Target, 2-amino-4-hydroxy-6-hydroxymethyldihydropteridine pyrophosphokinase from Prevotellaceae: MADEKQIIIAIGSNYNPRHNLSHAEMILRKHFPNIIFSKPMHTTPIGIVSSDFINRIALCSTVKPLDMILKDIKQMEQTCGNTDRLRRQGIVVIDIDILKYGDKKMHIDDWQRPYIQQLLKEMNLI

Starting design, a 63-residue minibinder: NSDEGLSEEERERRRERRQPIMDVIFGLYEAIEARALRDGDKALLARAVDTFEAILVYVPVFV

Co-folded model of the target and the binder:
């Protein structure tokens, strides 16, 4: 019950990203009061024609089980205005992904992306 | 929530209409957040988060 898990979260947006990231970060601070964010990083999308992304990673902790955190994350994306329709058009209002929960790495393909590696290194997480 | 039951397209149109107001709200939030972080003022940060979350509840009602 008191087993606290460290979480690494990735967030990104290619649509009004200054404000949409700020909105997501505010919600994340409510859910994870000890959360710390990396500096933002601009990235160029691969395989779609869209505006550039701004990405950040965050470090926080939780006592909640993973399945509850994943539900919370899904709800946060919806609250920020994500829709499947916009996503199909290449518009990502906000993505919030769990990269790691305790010792479990998630989104394994994302870990190989250069920008993810750079942000992890800047936060001394690799 | 006044957006309940709307199509995704209608929700998107309302978001665009509300965007100038949202820009102001988040500009203010960001300024307060930056001060709280600079000063290590966790109480101000928590109050800012709670206050601006409450403000965001009313934007769909009035805008």
């Amino acid at each position: 019950m008191a087993d606290e898990k460290q979480i690494i979260i990735a967030i990104g947006s290619n649509y009004n990203p200054r404000h949409n990231l700020s909105h997501a970060e505010m919600i994340l601070r409510k859910h994870f009061p000890n959360i710390i964010f990396s500096k933002p990083m601009h990235t160029t999308p691969i395989g779609i024609v869209s505006s550039d992304f701004i990405n950040r990673i965050a470090l926080c902790s939780t006592v909640k089980p993973l399945d509850m955190i994943l539900k919370d994350i899904k709800q946060m994306e919806q609250t920020c205005g994500n829709t499947d329709r916009l996503r199909r058009q290449g518009i990502v209002v906000i993505d919030i992904d769990i990269l790691k929960y305790g010792d479990k790495k998630m989104h394994i393909d994302d870990w190989q992306r250069p920008y993810i590696q750079q942000l992890l290194k800047e936060m001394n997480l690799i | 929530n006044s957006d309940e039951g709307l199509s995704e397209e209608e929700r998107e149109r309302r978001r665009e209409r509300r965007q100038p107001i949202m820009d102001v709200i988040f500009g203010l939030y960001e300024a307060i957040e930056a001060r709280a972080l600079r000063d290590g003022d966790k109480a101000l940060l928590a109050r800012a988060v709670d206050t601006f979350e409450a403000i965001l509840v009313y934007v769909p009602v009035f805008v």

The site was a largely helical surface of the target, where hydrophobic M26 lay among polar H19, S22 and H23 and basic R29 and K30. The binder surrounded M26 with F26 and Y29 from its first helix and V49 and L56 from its second. Binder E33, D50 and E53 paired with the basic residues, while E8, E9 and E12 reached a separate patch around target R85.

All structures and binding outcomes described here were computed, not measured. Each round made one substitution in the parent, meaning the best design up to that point.

## Round 1: Y29L

With Y29L, the design was expected to be a weaker binder than the parent. Binder Y29, in the first helix, had rested against target M26, and the leucine variant could not be placed reliably on the target. Leucine is hydrophobic but shorter and branched, so it may have been unable to fill the space occupied by the ring.

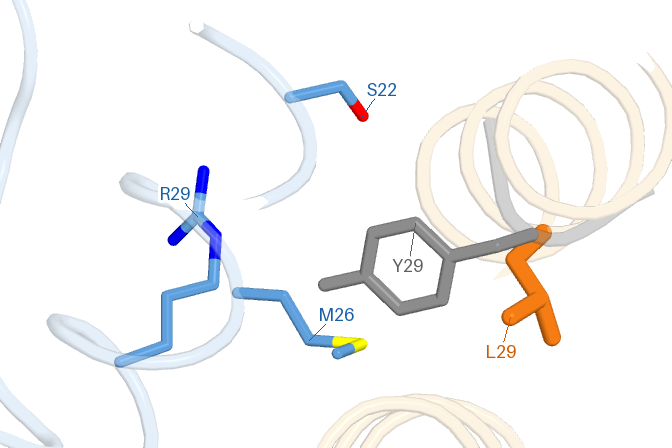
Y29L laid onto the parent's pose, with the old side chain in gray, the new one in orange and target S22, M26 and R29 in blue. These views use one predicted model apiece and draw its polar contacts as dashes; the text goes by what most predictions agree on, which may be fewer bonds.

## Round 2: F62N

F62N lowered the expected binding strength. Binder F62 sat in the loop at the C-terminus and had no consistent contact with the target, yet the asparagine variant had no dependable binding mode. The parent's contacts did not explain the loss.

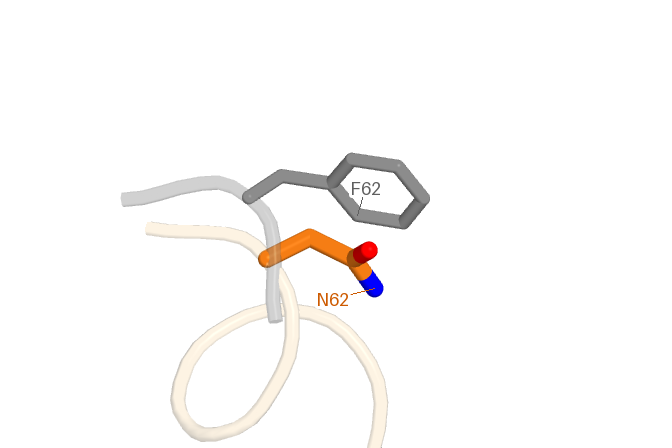
F62N laid onto the parent's pose, with no target residue near enough to draw.

## Round 3: L37Y

A weaker binder was also predicted for L37Y. Binder L37, in the first helix, had leaned on target R29, whose long side chain offers some nonpolar surface. The variant's position on the target was uncertain, but one possibility is that tyrosine was too bulky for this spot.

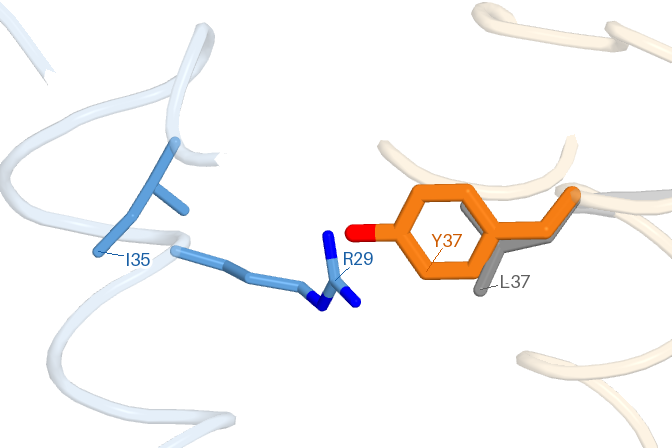
L37Y overlaid on the parent's pose, beside target R29 and I35.

## Round 4: E12M

E12M left expected binding about the same, and the parent was kept. In the first helix, binder E12 had made a hydrogen bond to target T83, a salt bridge to R85 and a contact with L86, whereas methionine only grazed target Y15. Elsewhere, binder F52 came against target M26, and binder E30 stopped packing against target S22. Either the glutamate's interactions were worth little or the gains and losses offset each other.

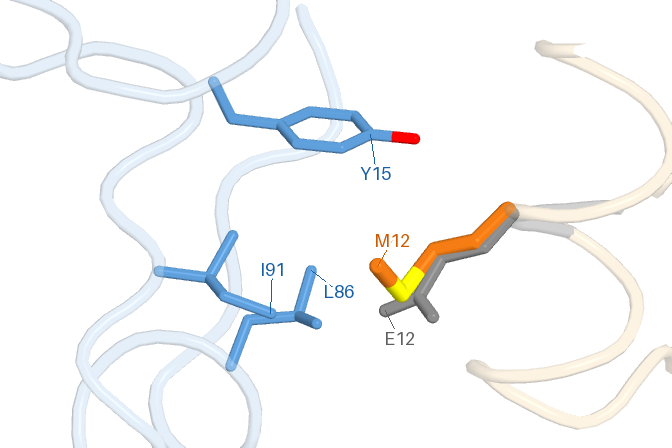
E12M with the parent laid onto the variant's pose, showing target Y15, L86 and I91.

## Round 5: M22L

The M22L variant was expected to be a stronger binder and became the parent. Binder M22, in the first helix, had no persistent target contact, and leucine only brushed target H19.

Other contacts shifted more. Binder F52 gained packing against target M26, and binder R11 drew near the similarly charged target R85. The salt bridges from binder E12 to target R85 and from binder D50 to target K30 were lost, as was the packing of binder E30 against target S22. Leucine may have altered how the helices sat on the site, though these changes gave no clear reason for the gain.

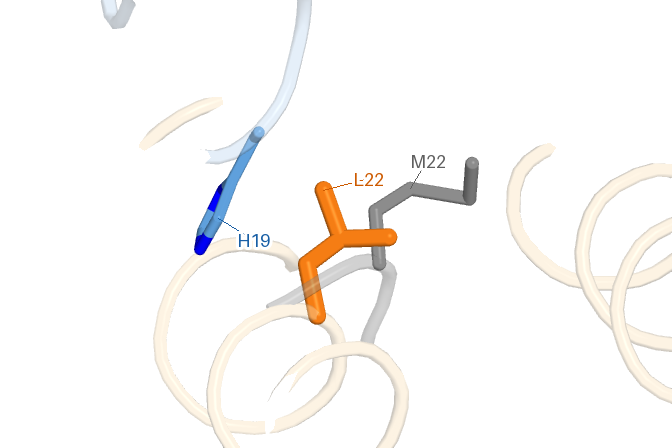
M22L next to target H19.

## Round 6: F62N

Repeated on the parent carrying M22L, F62N was again expected to give a weaker binder. Binder F62 still lacked a regular partner on the target, and the variant again could not be positioned with confidence. The same result in both backgrounds suggested that the large nonpolar ring did something that a small polar amide could not.

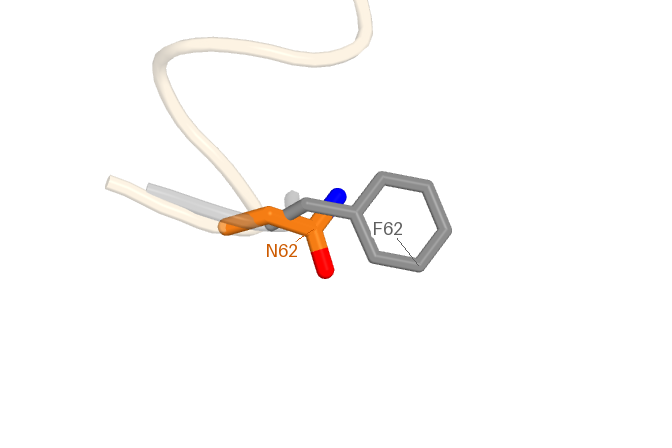
F62N, with no target residue within drawing range.

## Round 7: Y29R

Y29R was expected to make a much weaker binder. The parent held binder Y29 against target M26, while no trustworthy arrangement emerged for the variant. Arginine would put a flexible, charged side chain beside that methionine and near the positive target R29, probably a poor match for both.

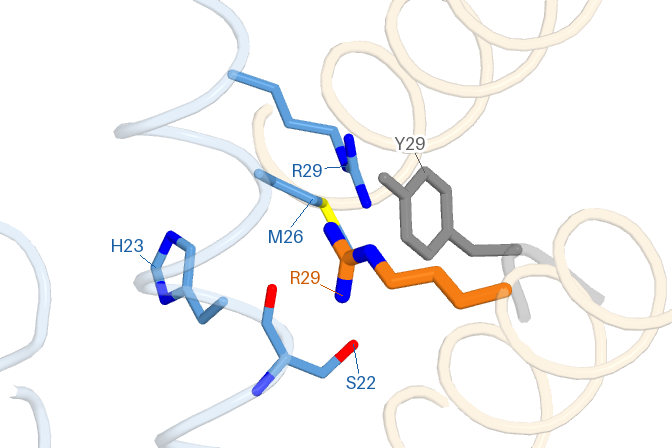
Y29R laid onto the parent's pose, among target S22, H23, M26 and R29.

## Round 8: Y29F

Predicted binding fell sharply with Y29F. Phenylalanine kept the ring with which binder Y29 had met target M26 and removed only the hydroxyl, yet the modelled complex became unreliable. This pointed to a role for the hydroxyl, although no hydrogen bond from it to the target was seen that would explain the effect.

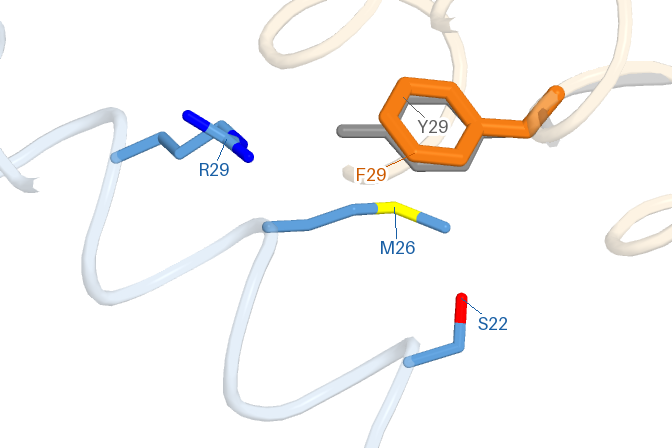
Y29F overlaid on the parent's pose, with target S22, M26 and R29.

## Round 9: D23Q

The design carrying D23Q was expected to bind more weakly than the parent. Binder D23, in the first helix, had formed a hydrogen bond with target H19, and the variant had no well-defined placement. Glutamine can also form hydrogen bonds, so the aspartate's shorter reach or negative charge may have been what mattered.

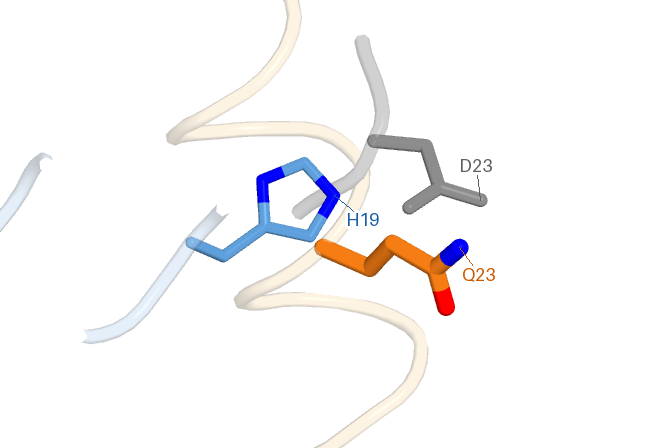
D23Q beside target H19.

## Round 10: F26I

For F26I, the expectation was a weaker binder. Binder F26 had extended from the first helix across target H19, S22, H23 and M26, at the center of the site. The variant's contacts could not be established, but a smaller, β-branched isoleucine would probably cover less of this helical face than a flat ring does.

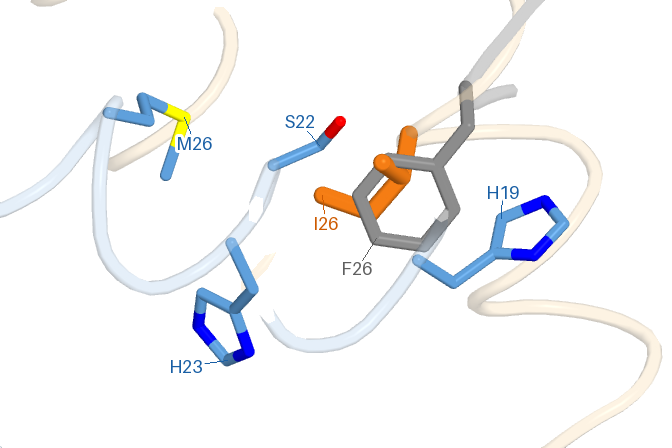
F26I facing target H19, S22, H23 and M26.

## Round 11: R15K

R15K made no appreciable difference to predicted binding and was not carried forward. Binder R15, in the first helix, had only skimmed target Y15, and lysine made no lasting target contact. Binder E4 came against target R85, while binder R11 left the vicinity of R85 and formed a hydrogen bond with target Q89. Exchanging one positive side chain for another at this edge seemed to rearrange contacts to little net effect.

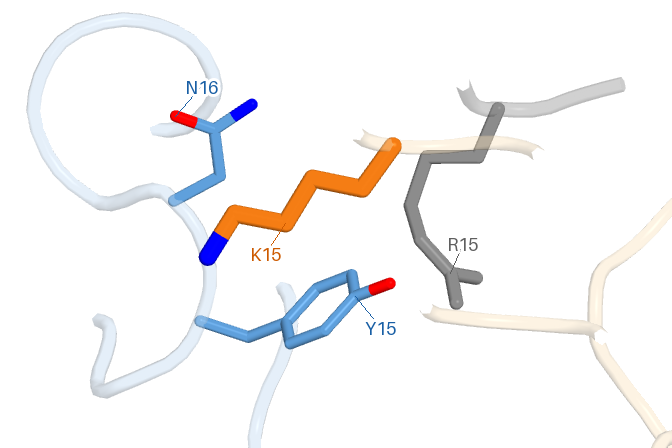
R15K near target Y15 and N16.

## Round 12: R11Y

R11Y gave a design expected to be a weaker binder. Binder R11, early in the first helix, had sat close to target R85, and tyrosine removed that pairing of positive charges. Even so, the variant could not be placed reliably. The contacts offered no explanation, though a rigid ring may have fitted poorly here.

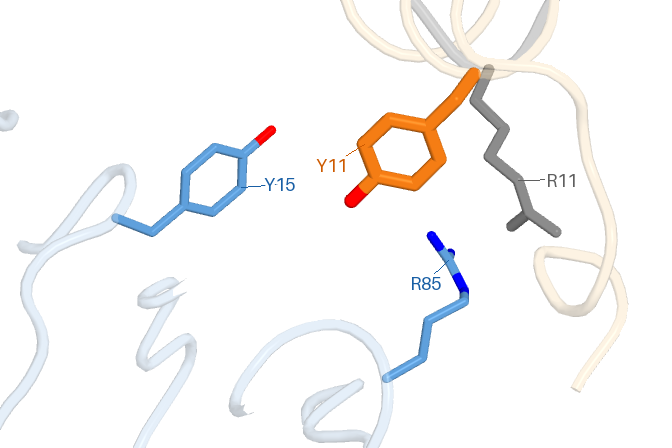
R11Y laid onto the parent's pose, with target Y15 and R85.

## Round 13: R11E

With R11E, the design was expected to bind about as well as the parent, which stayed in place. Binder E11 formed a salt bridge with target R85, where arginine had presented a like charge. The better charge match may have added little because ion pairs at an interface's edge compete with water.

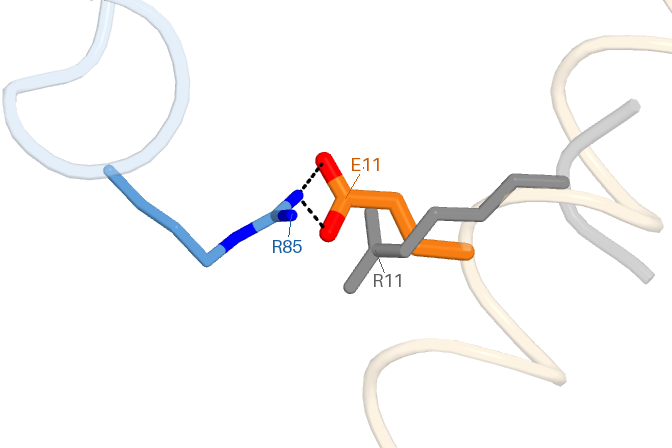
R11E opposite target R85.

## Round 14: Q19E

Q19E was expected to yield a stronger binder, and it joined M22L in the parent. At this position in the binder's first helix, glutamine and glutamate both made only glancing contact with target N16 and H19. The contacts therefore did not account for the gain, although the added negative charge may have suited a site rich in basic residues.

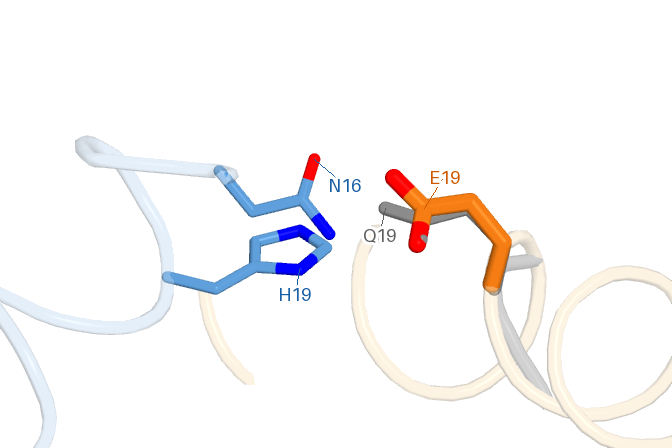
Q19E alongside target N16 and H19.

## Round 15: F26H

A much weaker binder was expected from F26H. In the parent, binder F26 still lay across target H19, S22, H23 and M26, but the variant had no dependable binding mode. Histidine keeps a flat ring while being smaller and more polar. Together with F26I, this suggested that the position needed both the breadth and the hydrophobicity of phenylalanine.

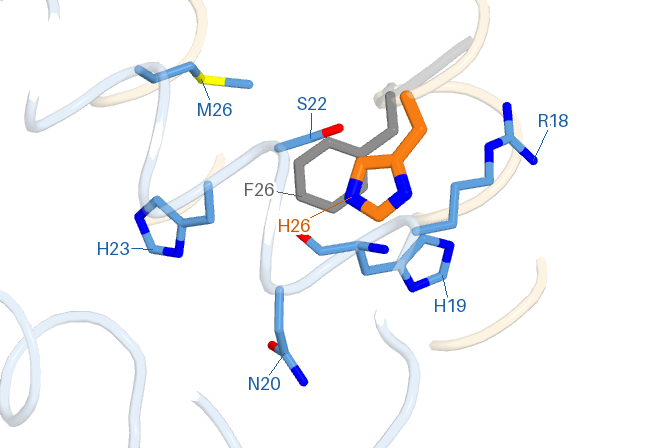
F26H overlaid on the parent's pose, with target R18, H19, N20, S22, H23 and M26.

## Round 16: E53L

The E53L variant was expected to be a much stronger binder and replaced the parent. Binder E53, in the second helix, had formed a salt bridge with target K30, whereas leucine nestled against target M26 and I27. Extending the hydrophobic center of the interface was apparently worth more than the ion pair, perhaps also because it removed a charge from beside nonpolar surface.

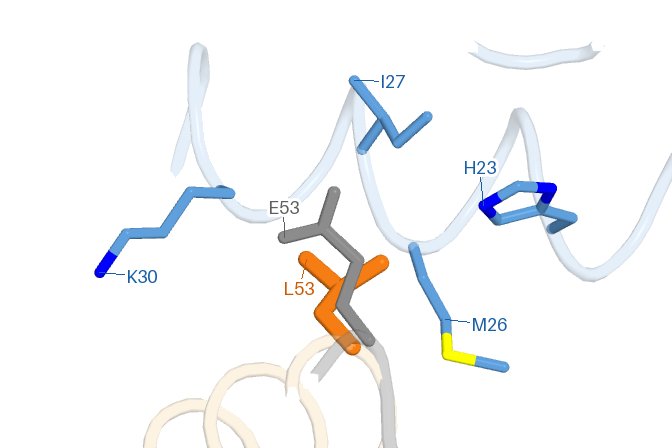
E53L among target H23, M26, I27 and K30.

## Round 17: D23Y

D23Y greatly weakened expected binding, so the parent was retained. The substitution removed the binder carboxylate that had hydrogen-bonded to target H19, and the variant's placement was uncertain. Since glutamine had also fared poorly, a short acidic side chain seemed to suit this position, with tyrosine's bulk a possible further penalty.

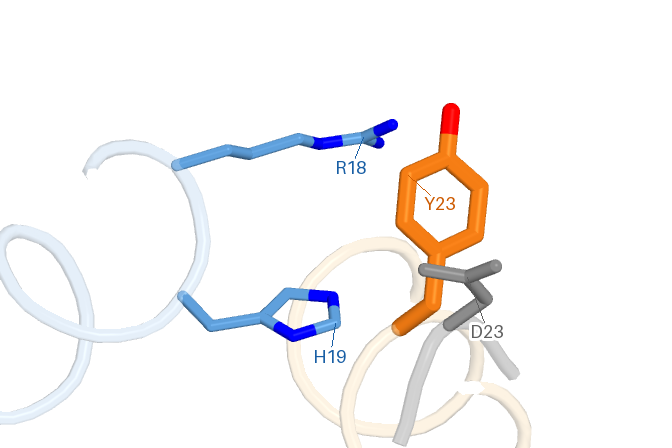
D23Y laid onto the parent's pose, near target R18 and H19.

## The best design

The best design carried Q19E+M22L+E53L and was expected to be a much stronger binder than the starting design.

Its sequence: NSDEGLSEEERERRRERREPILDVIFGLYEAIEARALRDGDKALLARAVDTFLAILVYVPVFV

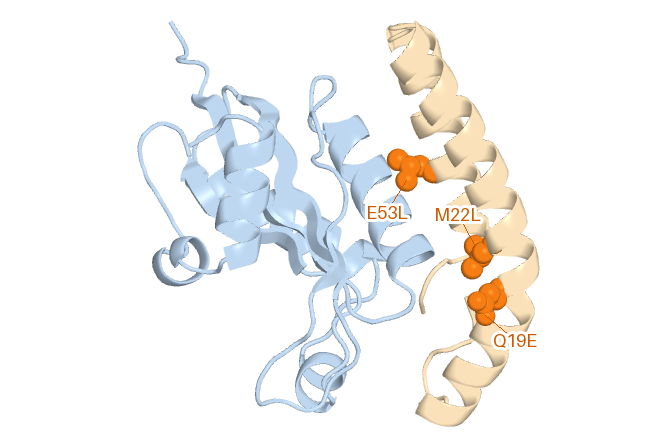
The whole final complex, with the target in pale blue, the binder in pale orange and the side chains changed by Q19E+M22L+E53L as orange spheres.

## What the predictions favored

The predictions favored a hydrophobic cluster around target M26. In the final complex, which was modelled with confidence, binder F26, Y29, V49, F52, L53 and L56 all met that residue, and L53 also reached target I27. The binder's C-terminal loop added nonpolar contact, with V61 against target H19, N20 and H23, and F62 against target Y15, G81, L86 and V93.

Acidic binder residues bordered this cluster. D23 hydrogen-bonded to target H19, while E30, E33 and D50 paired with target R18, R29 and K30, respectively. Farther out, binder E8 paired with target R85, but charge pairing in that patch seemed to matter less, since neither E12M nor R11E appreciably changed expected binding.

For a binder to this site, the predictions favored phenylalanine at 26, tyrosine at 29, aspartate at 23 and leucine over glutamate at 53. They also preferred leucine at 22 and glutamate at 19, despite only marginal contacts. They argued against smaller or more polar side chains at 26, larger neutral ones at 23, tyrosine at 11 or 37, asparagine at 62, and every replacement tried for Y29, even phenylalanine.